Scientist: The target is an FCP1 homology domain-containing protein, with this sequence: MNIGLDFHDTVSYAPDFFKELTKGWAGKVYIVTGTPPSKRNEVFEDLEKLGFIEGEDYEDILCGFEYEKKDMGLEHFEKMAYHKLSLLKRYNITVFFDDNPYYVNLMKDYDIQVFQPIMGKKYLKAFKKADPFFTCNLQKMQFDYLEELKNKKMKK

The starting minibinder is: MKQSDFIFLNLLVMIVMEMQEMGLEVSEKDYERVAKRLGISVEEVKELVKKSVEYAKKHGIKFYR

Predicted structure:
Amino acid sequence: MNIGLDFHDTVSYAPDFFKELTKGWAGKVYIVTGTPPSKRNEVFEDLEKLGFIEGEDYEDILCGFEYEKKDMGLEHFEKMAYHKLSLLKRYNITVFFDDNPYYVNLMKDYDIQVFQPIMGKKYLKAFKKADPFFTCNLQKMQFDYLEELKNKKMKK
Amino acid sequence: MKQSDFIFLNLLVMIVMEMQEMGLEVSEKDYERVAKRLGISVEEVKELVKKSVEYAKKHGIKFYR
């Protein structure tokens, strides 16, 4: 049973937990990241700083594809989601950790056990990250707006 | 409305916030894709995204990845 770990806001959020998780894992462990291949070394160096050794704690860093930040629209994330999925299938990864709700939502439709880390308030504040709880409140506002639009159209 | 619709909408919100920080504009195609998914006009999506960005900024919500 091979395990896949996203790096940003997954391993980097809880490095001690994932270090213990990988330490005796019977299957192979892979880092599965959206980082382009040209920037693989940045992920490698960050993993080394966190005490993760390639060949010991994880088998390989499976990278995304090349892109520029100006091109990171919805199509980019869709392509990256399917690219990550293809890597999970190719490397027989059946357990996967990723904090991105879009990737998690896609992968729930496949034969993969997907785990989404929910980051604690202290970590979110220290790194200026979005609080998942406020995301639920945001969805309430969005739902109310859409219901109001629906009601206006029905009054005509 | 499905949970996946909100996930897709909020991915667009995140993209808009990221692009704004870089001084870049989000593609009209991205608004069109969300408009089609939600069954509303592009103008209605733009208004909803604008409100969502304002809400996120007011409450210190930042989307990263």

Colleague: Every structure and effect here comes from a computer prediction, with no lab measurement behind it.

Scientist: What happens with V34S and L48F together? The binder's Val34 grazes target Leu74, and its Leu48 rests against target Gln142, Tyr145 and Leu146.

Colleague: The mutant is far less likely to bind, by the model, and has no reliable placement on the target. A phenylalanine ring may crowd the space that leucine fills, or serine may weaken the binder's second helix. The two effects can't be separated.

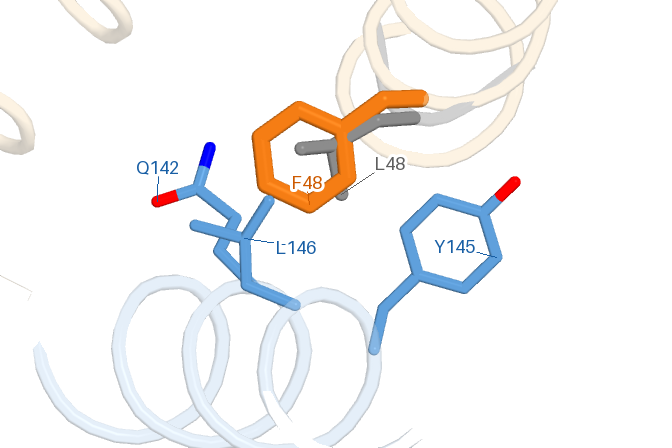
Binder replacement L48F beside target Gln142, Tyr145 and Leu146, with the old side chain gray, the new one orange and target residues blue. Here and below, any dashes link polar atoms that lie close in one sampled model; only those that persist from model to model count as bonds in the text.

Scientist: How about L9Y? Leu9, in the binder's first helix, lies against target Gln142.

Colleague: Predicted affinity decreases sharply. No convincing complex emerges, so I can only infer that tyrosine is too bulky or too polar for this spot.

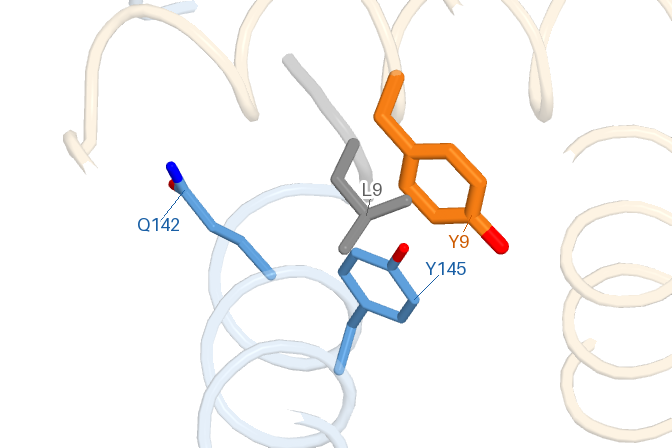
Binder replacement L9Y with target Gln142 and Tyr145.

Scientist: In the same helix, Ile7 touches target Pro101, Tyr102 and Asn105. What does I7F do?

Colleague: It is predicted to bind worse. Phenylalanine keeps only the Pro101 contact, which suggests that a compact, branched side chain fits this surface better than a flat ring.

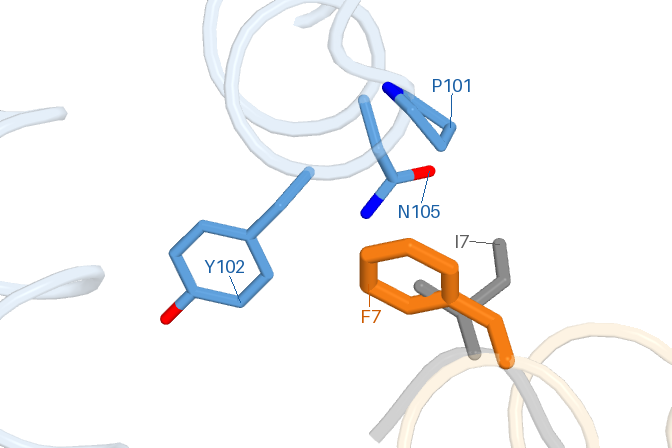
Binder replacement I7F with target Pro101, Tyr102 and Asn105.

Scientist: Take R33N with H59V. The binder's Arg33 touches target Leu74 and forms a salt bridge with Glu78, while its His59 meets target Phe134.

Colleague: This mutant underperforms badly in silico, and the model can't place it with confidence. Short, neutral asparagine cannot make that salt bridge, a plausible cost, though losing the histidine could also contribute.

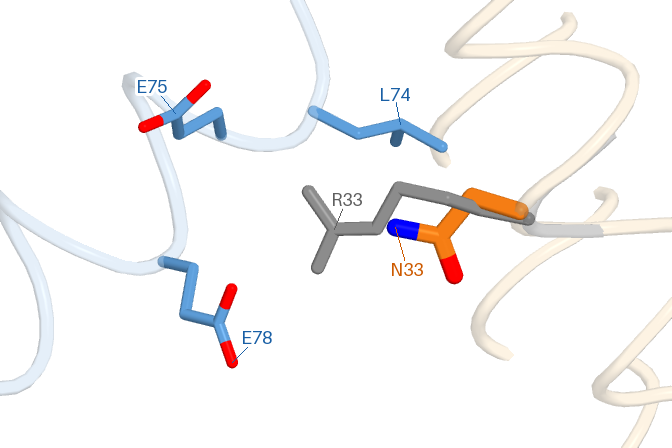
Binder replacement R33N, overlaid on the earlier design's pose, with target Leu74, Glu75 and Glu78.

Scientist: What about M14K and M19Q, both in the first helix? Met14 leans on target Phe77, and Met19 on target Lys70 and Met72.

Colleague: The pair is predicted to boost binding greatly, making this the best design so far. Lys14 still meets Phe77, and Gln19 hydrogen-bonds to the backbone of target Lys69. Elsewhere, binder Tyr64 gains contact with target Asn100, while binder Ile7 and Asp30 lose target Pro101 and Gly73, respectively. Lysine's carbon chain can cover a ring while its charge stays in water, and glutamine's amide suits an exposed loop backbone. Either or both could account for the gain.

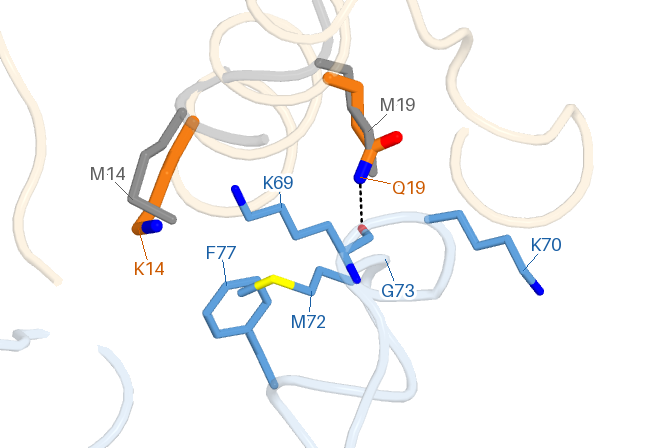
Binder replacements M19Q and M14K with target Lys69, Lys70, Met72, Gly73 and Phe77.

Scientist: Carrying both forward, what does I15F do? The binder's Ile15 sits against target Gly73, Leu74 and Phe77.

Colleague: It is predicted to diminish binding severely. The ring touches the same three residues, but binder Gln19 loses its hydrogen bond, Arg33 its salt bridge, and Tyr64 a contact with target Pro101. The extra bulk probably shifts the binder enough to disturb other sites.

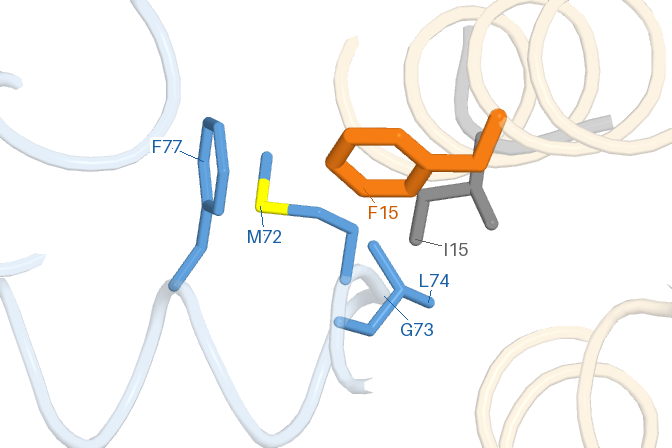
Binder replacement I15F with target Met72, Gly73, Leu74 and Phe77.

Scientist: And V34L, at the second-helix valine that only brushes target Leu74?

Colleague: Predicted affinity decreases. Leucine makes no consistent target contact, and although binder Asp30 regains target Gly73, binder Arg65 loses its backbone hydrogen bond to target Asn100. This position may matter mainly for the binder's own packing.

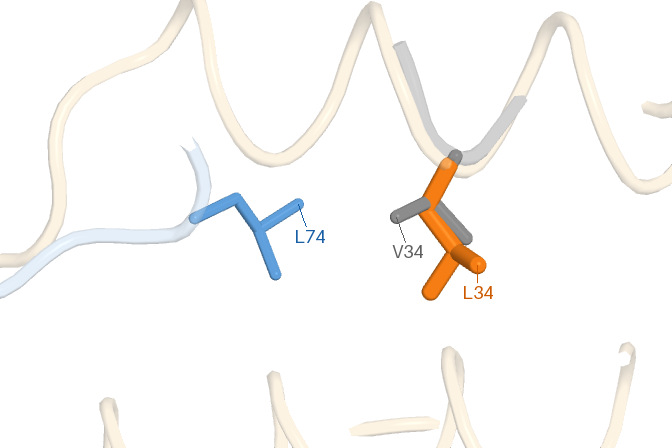
Binder replacement V34L with target Leu74.

Scientist: Suppose we combine I15L and E44D. Ile15 has those same three partners, and Glu44, in the binder's third helix, touches target Leu149 and forms a salt bridge with Lys153.

Colleague: That mutant is predicted to bind much worse. Leu15 keeps all three contacts and Asp44 keeps Leu149, but the salt bridge disappears, as does a hydrogen bond from binder Glu47 to target Tyr145. Aspartate may be too short to reach the lysine, though leucine's different branching could hurt too.

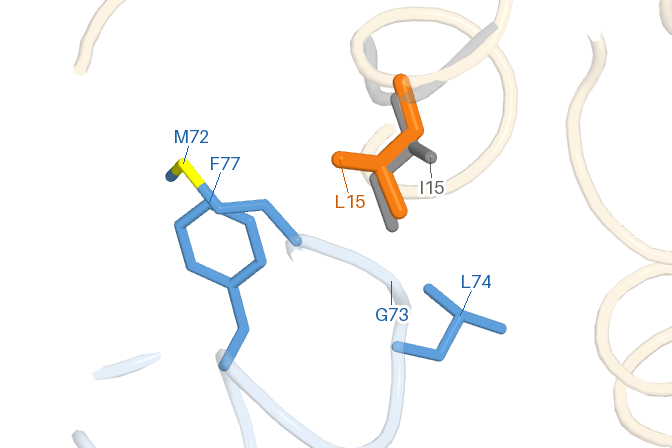
Binder replacement I15L with target Met72, Gly73, Leu74 and Phe77.

Scientist: What does R33E do by itself? The binder's arginine currently pairs with target Glu78.

Colleague: By the model, it is far less likely to bind. Glu33 finds no lasting partner, and binder Arg65 loses its bond to target Asn100. Like charges now stand in for an attracting pair. Together with the asparagine mutant, this suggests that position 33 needs a long, positive side chain.

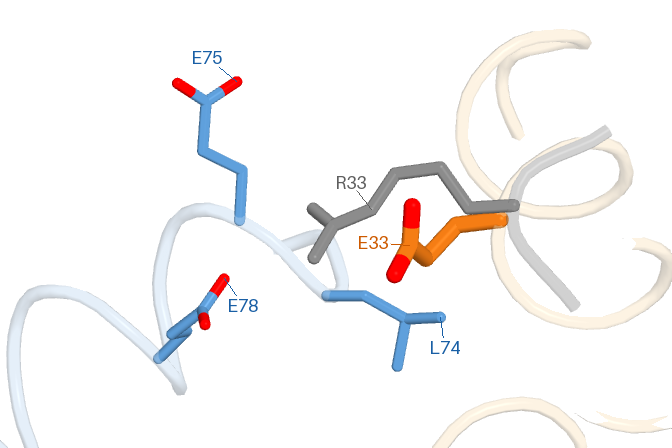
Binder replacement R33E with target Leu74, Glu75 and Glu78.

Scientist: How do D30M and E44W fare? The binder's Asp30 touches target Leu74 and hydrogen-bonds to its backbone, while Glu44 meets target Leu149 and pairs with Lys153.

Colleague: The mutant underperforms in silico. Met30 touches target Gly73 and Leu74, and Trp44 spreads across target Leu146, Leu149, Lys150 and Lys153. Yet the hydrogen bond and salt bridge are both gone, and several first-helix contacts shift. Broader nonpolar contact apparently doesn't repay those losses, though I can't apportion the cost.

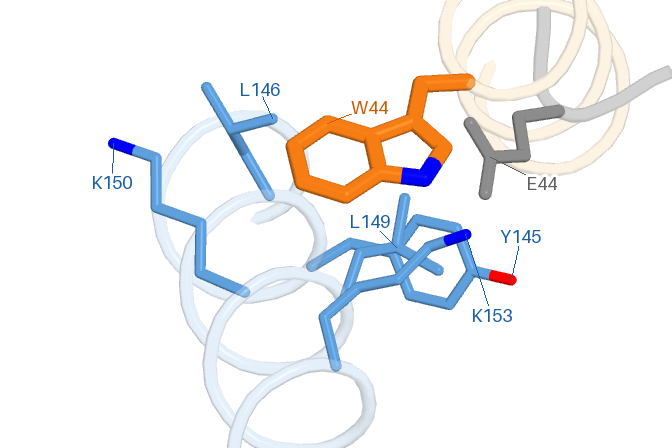
Binder replacement E44W with target Tyr145, Leu146, Leu149, Lys150 and Lys153.

Scientist: What about K14L with D30E? The binder's Lys14 lies on target Phe77, and Asp30 holds the backbone of target Leu74.

Colleague: Predicted affinity decreases steeply. Glu30 keeps the hydrogen bond and adds contact with target Gly73, but Leu14 has no stable partner, and binder Gln19 lets go of target Lys69. Leucine may lack the reach of lysine or methionine, but this pair can't show which replacement does the damage.

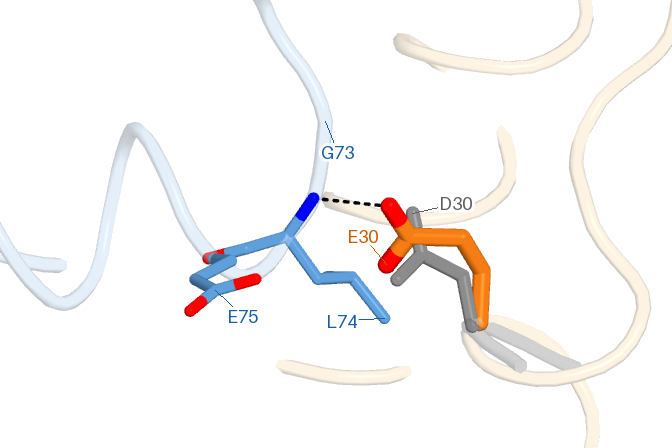
Binder replacement D30E with target Gly73, Leu74 and Glu75.

Scientist: Consider Q3M and I40F. The binder's Gln3 hydrogen-bonds to target Gln139, and Ile40, in a binder loop, touches target Leu146 and Leu149.

Colleague: Predicted binding is essentially unchanged, so neither is kept. Met3 only skims Gln139, while Phe40 holds both leucines and adds target Lys150. Binder Glu47 also loses its bond to target Tyr145. Gains and losses may cancel, or both positions may be tolerant.

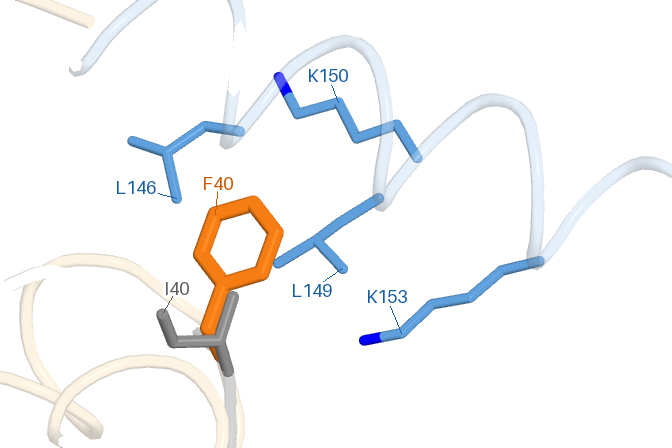
Binder replacement I40F with target Leu146, Leu149, Lys150 and Lys153.

Scientist: And L48Y with Y55L, in the third helix? Leu48 contacts target Gln142, Tyr145 and Leu146, and Tyr55 covers target Asn137 and Leu138.

Colleague: Together they are predicted to diminish binding drastically, leaving no trustworthy pose. A ring at position 48 may again cause crowding, while leucine at 55 would cover less surface. Either could be responsible.

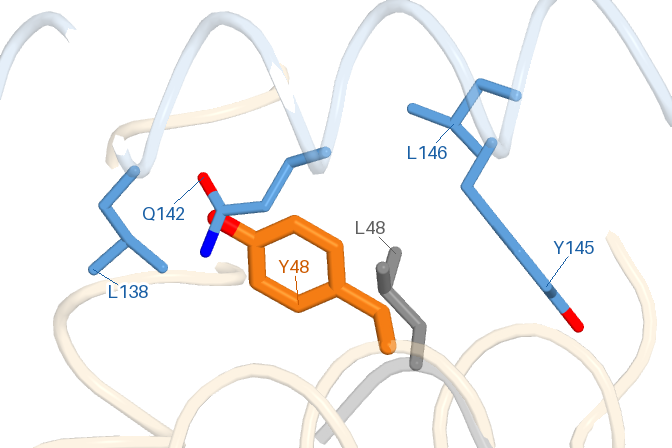
Binder replacement L48Y, overlaid on the earlier design's pose, with target Leu138, Gln142, Tyr145 and Leu146.

Scientist: What does I40M do, where the binder's isoleucine meets target Leu146 and Leu149?

Colleague: It outperforms the best design so far in silico and takes its place. Met40 itself touches only Leu146, and binder Glu47 leaves target Tyr145. However, binder Phe6 gains target Leu146, binder Ile7 regains target Pro101, and binder Tyr55 gains target Met141. Flexible, unbranched methionine may let the helices settle more snugly, so the benefit looks indirect.

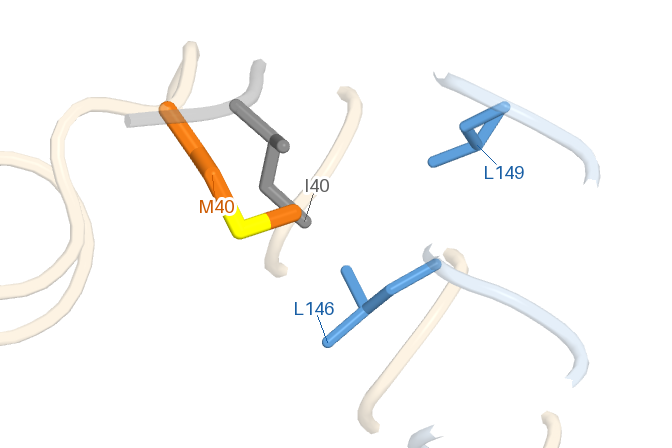
Binder replacement I40M with target Leu146 and Leu149.

Scientist: With Met40 in place, what about E44K? The binder's Glu44 still forms its salt bridge with target Lys153.

Colleague: The mutant is predicted to bind far worse, with no dependable docking arrangement. Two lysines would be expected to repel. The aspartate and tryptophan mutants also lack this bridge, which points to both glutamate's charge and its length mattering.

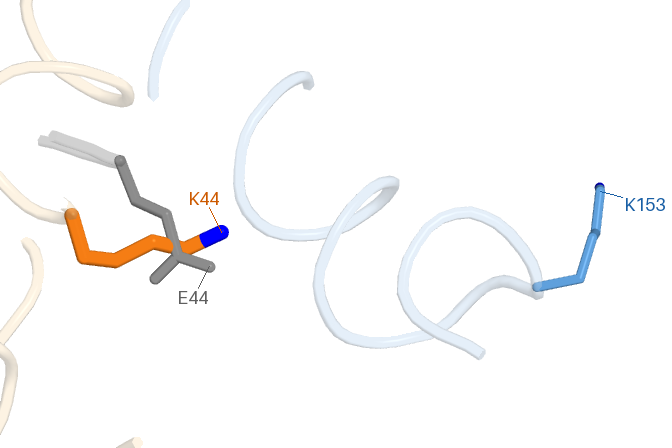
Binder replacement E44K with target Lys153.

Scientist: And D30E alone? The binder's aspartate touches target Leu74 and bonds to its backbone.

Colleague: Predicted affinity decreases markedly. Glutamate preserves both interactions, and binder Arg65 even gains a hydrogen bond to target His8, so the contacts don't explain the drop. It does show that the earlier mutant's loss can't simply be blamed on K14L.

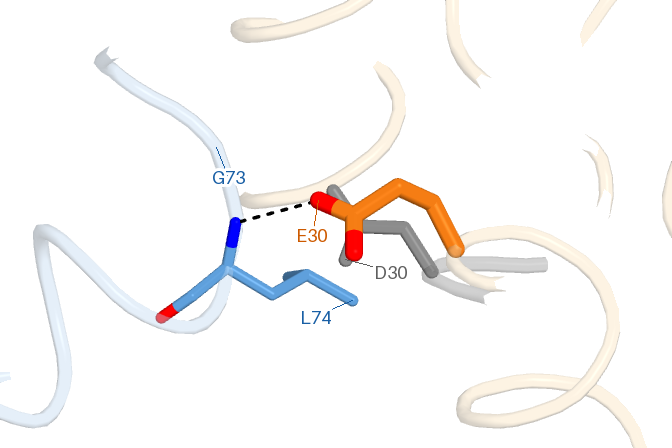
Binder replacement D30E with target Gly73 and Leu74.

Scientist: How about N10Q with K62N? The binder's Asn10 touches target Phe133 and hydrogen-bonds to Gln142. Lys62, in the binder's tail, touches target Ala130 and makes a backbone-to-backbone hydrogen bond with Phe133.

Colleague: This mutant is much less likely to bind, by the model. Gln10 keeps Gln142 but loses Phe133, while Asn62 touches target Lys128 and moves its backbone bond to Ala130. Binder Phe6, Phe8 and Lys14 each shed a contact too. The tail seems to slide and the first helix to loosen, but neither replacement is isolated.

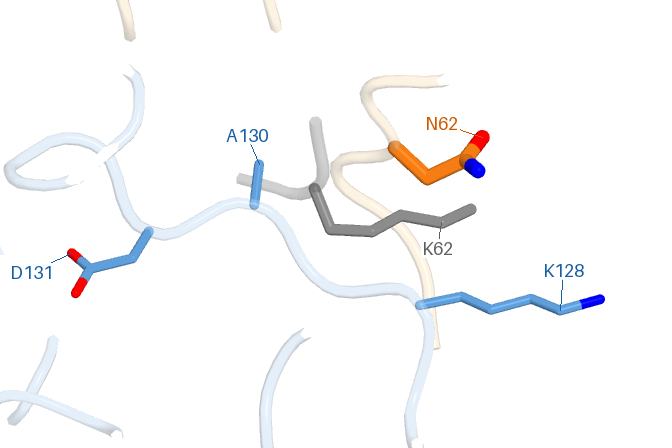
Binder replacement K62N with target Lys128, Ala130 and Asp131.

Scientist: What does L48Y do alone, at the binder leucine nestled against target Gln142, Tyr145 and Leu146?

Colleague: It underperforms heavily in silico, and the model finds no credible complex. Tyrosine here is therefore enough to cause a large predicted loss without Y55L. All the mutants with a ring at this position lose their pose, suggesting a space sized for leucine.

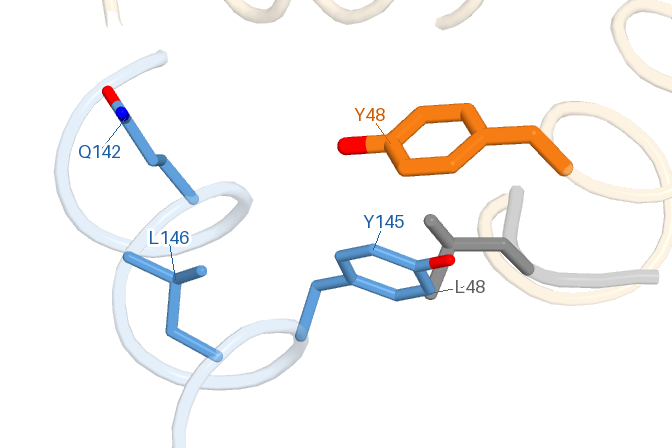
Binder replacement L48Y with target Gln142, Tyr145 and Leu146.

Scientist: Which design comes out best overall?

Colleague: The one carrying M14K, M19Q and I40M. It is predicted to bind far better than the starting design, with a confidently modelled interface. Its sequence is: MKQSDFIFLNLLVKIVMEQQEMGLEVSEKDYERVAKRLGMSVEEVKELVKKSVEYAKKHGIKFYR

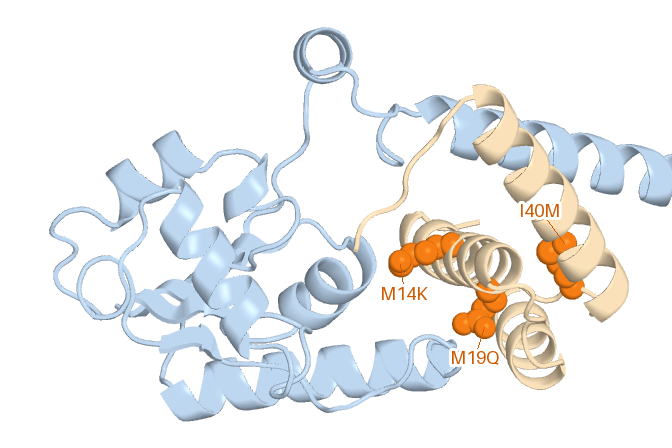
The whole final complex, with the target pale blue, the binder pale orange and the side chains that differ from the start as orange spheres.

Scientist: So what does this target want from a binder?

Colleague: The predictions favor closely fitted nonpolar side chains at two patches. Binder Ile7, Phe8, Leu11 and Ile15 cover the one around target Leu74, Phe77 and Tyr102. Binder Phe6, Leu9 and Leu48 cover the target helix bearing Gln142 and Leu146, with flexible Met40 favored over isoleucine nearby. Binder Asn10 and Ser52 hydrogen-bond to target Gln142, and the binder's tail lies along target Phe133.

Around those patches, the model prefers well-matched polar groups: binder Arg33 opposite target Glu78, binder Glu44 opposite target Lys153, and binder Asp30 at the backbone of target Leu74. Binder Lys14 and Gln19 are favored as a pair, meeting target Phe77 and the Lys69 backbone.

The predictions argue against aromatic rings at binder positions 7, 9, 15 and 48, against reversing the charge at 33 or 44, and against lengthening Asp30 or Val34. They favor keeping shape and polar partners matched over simply touching more of the target.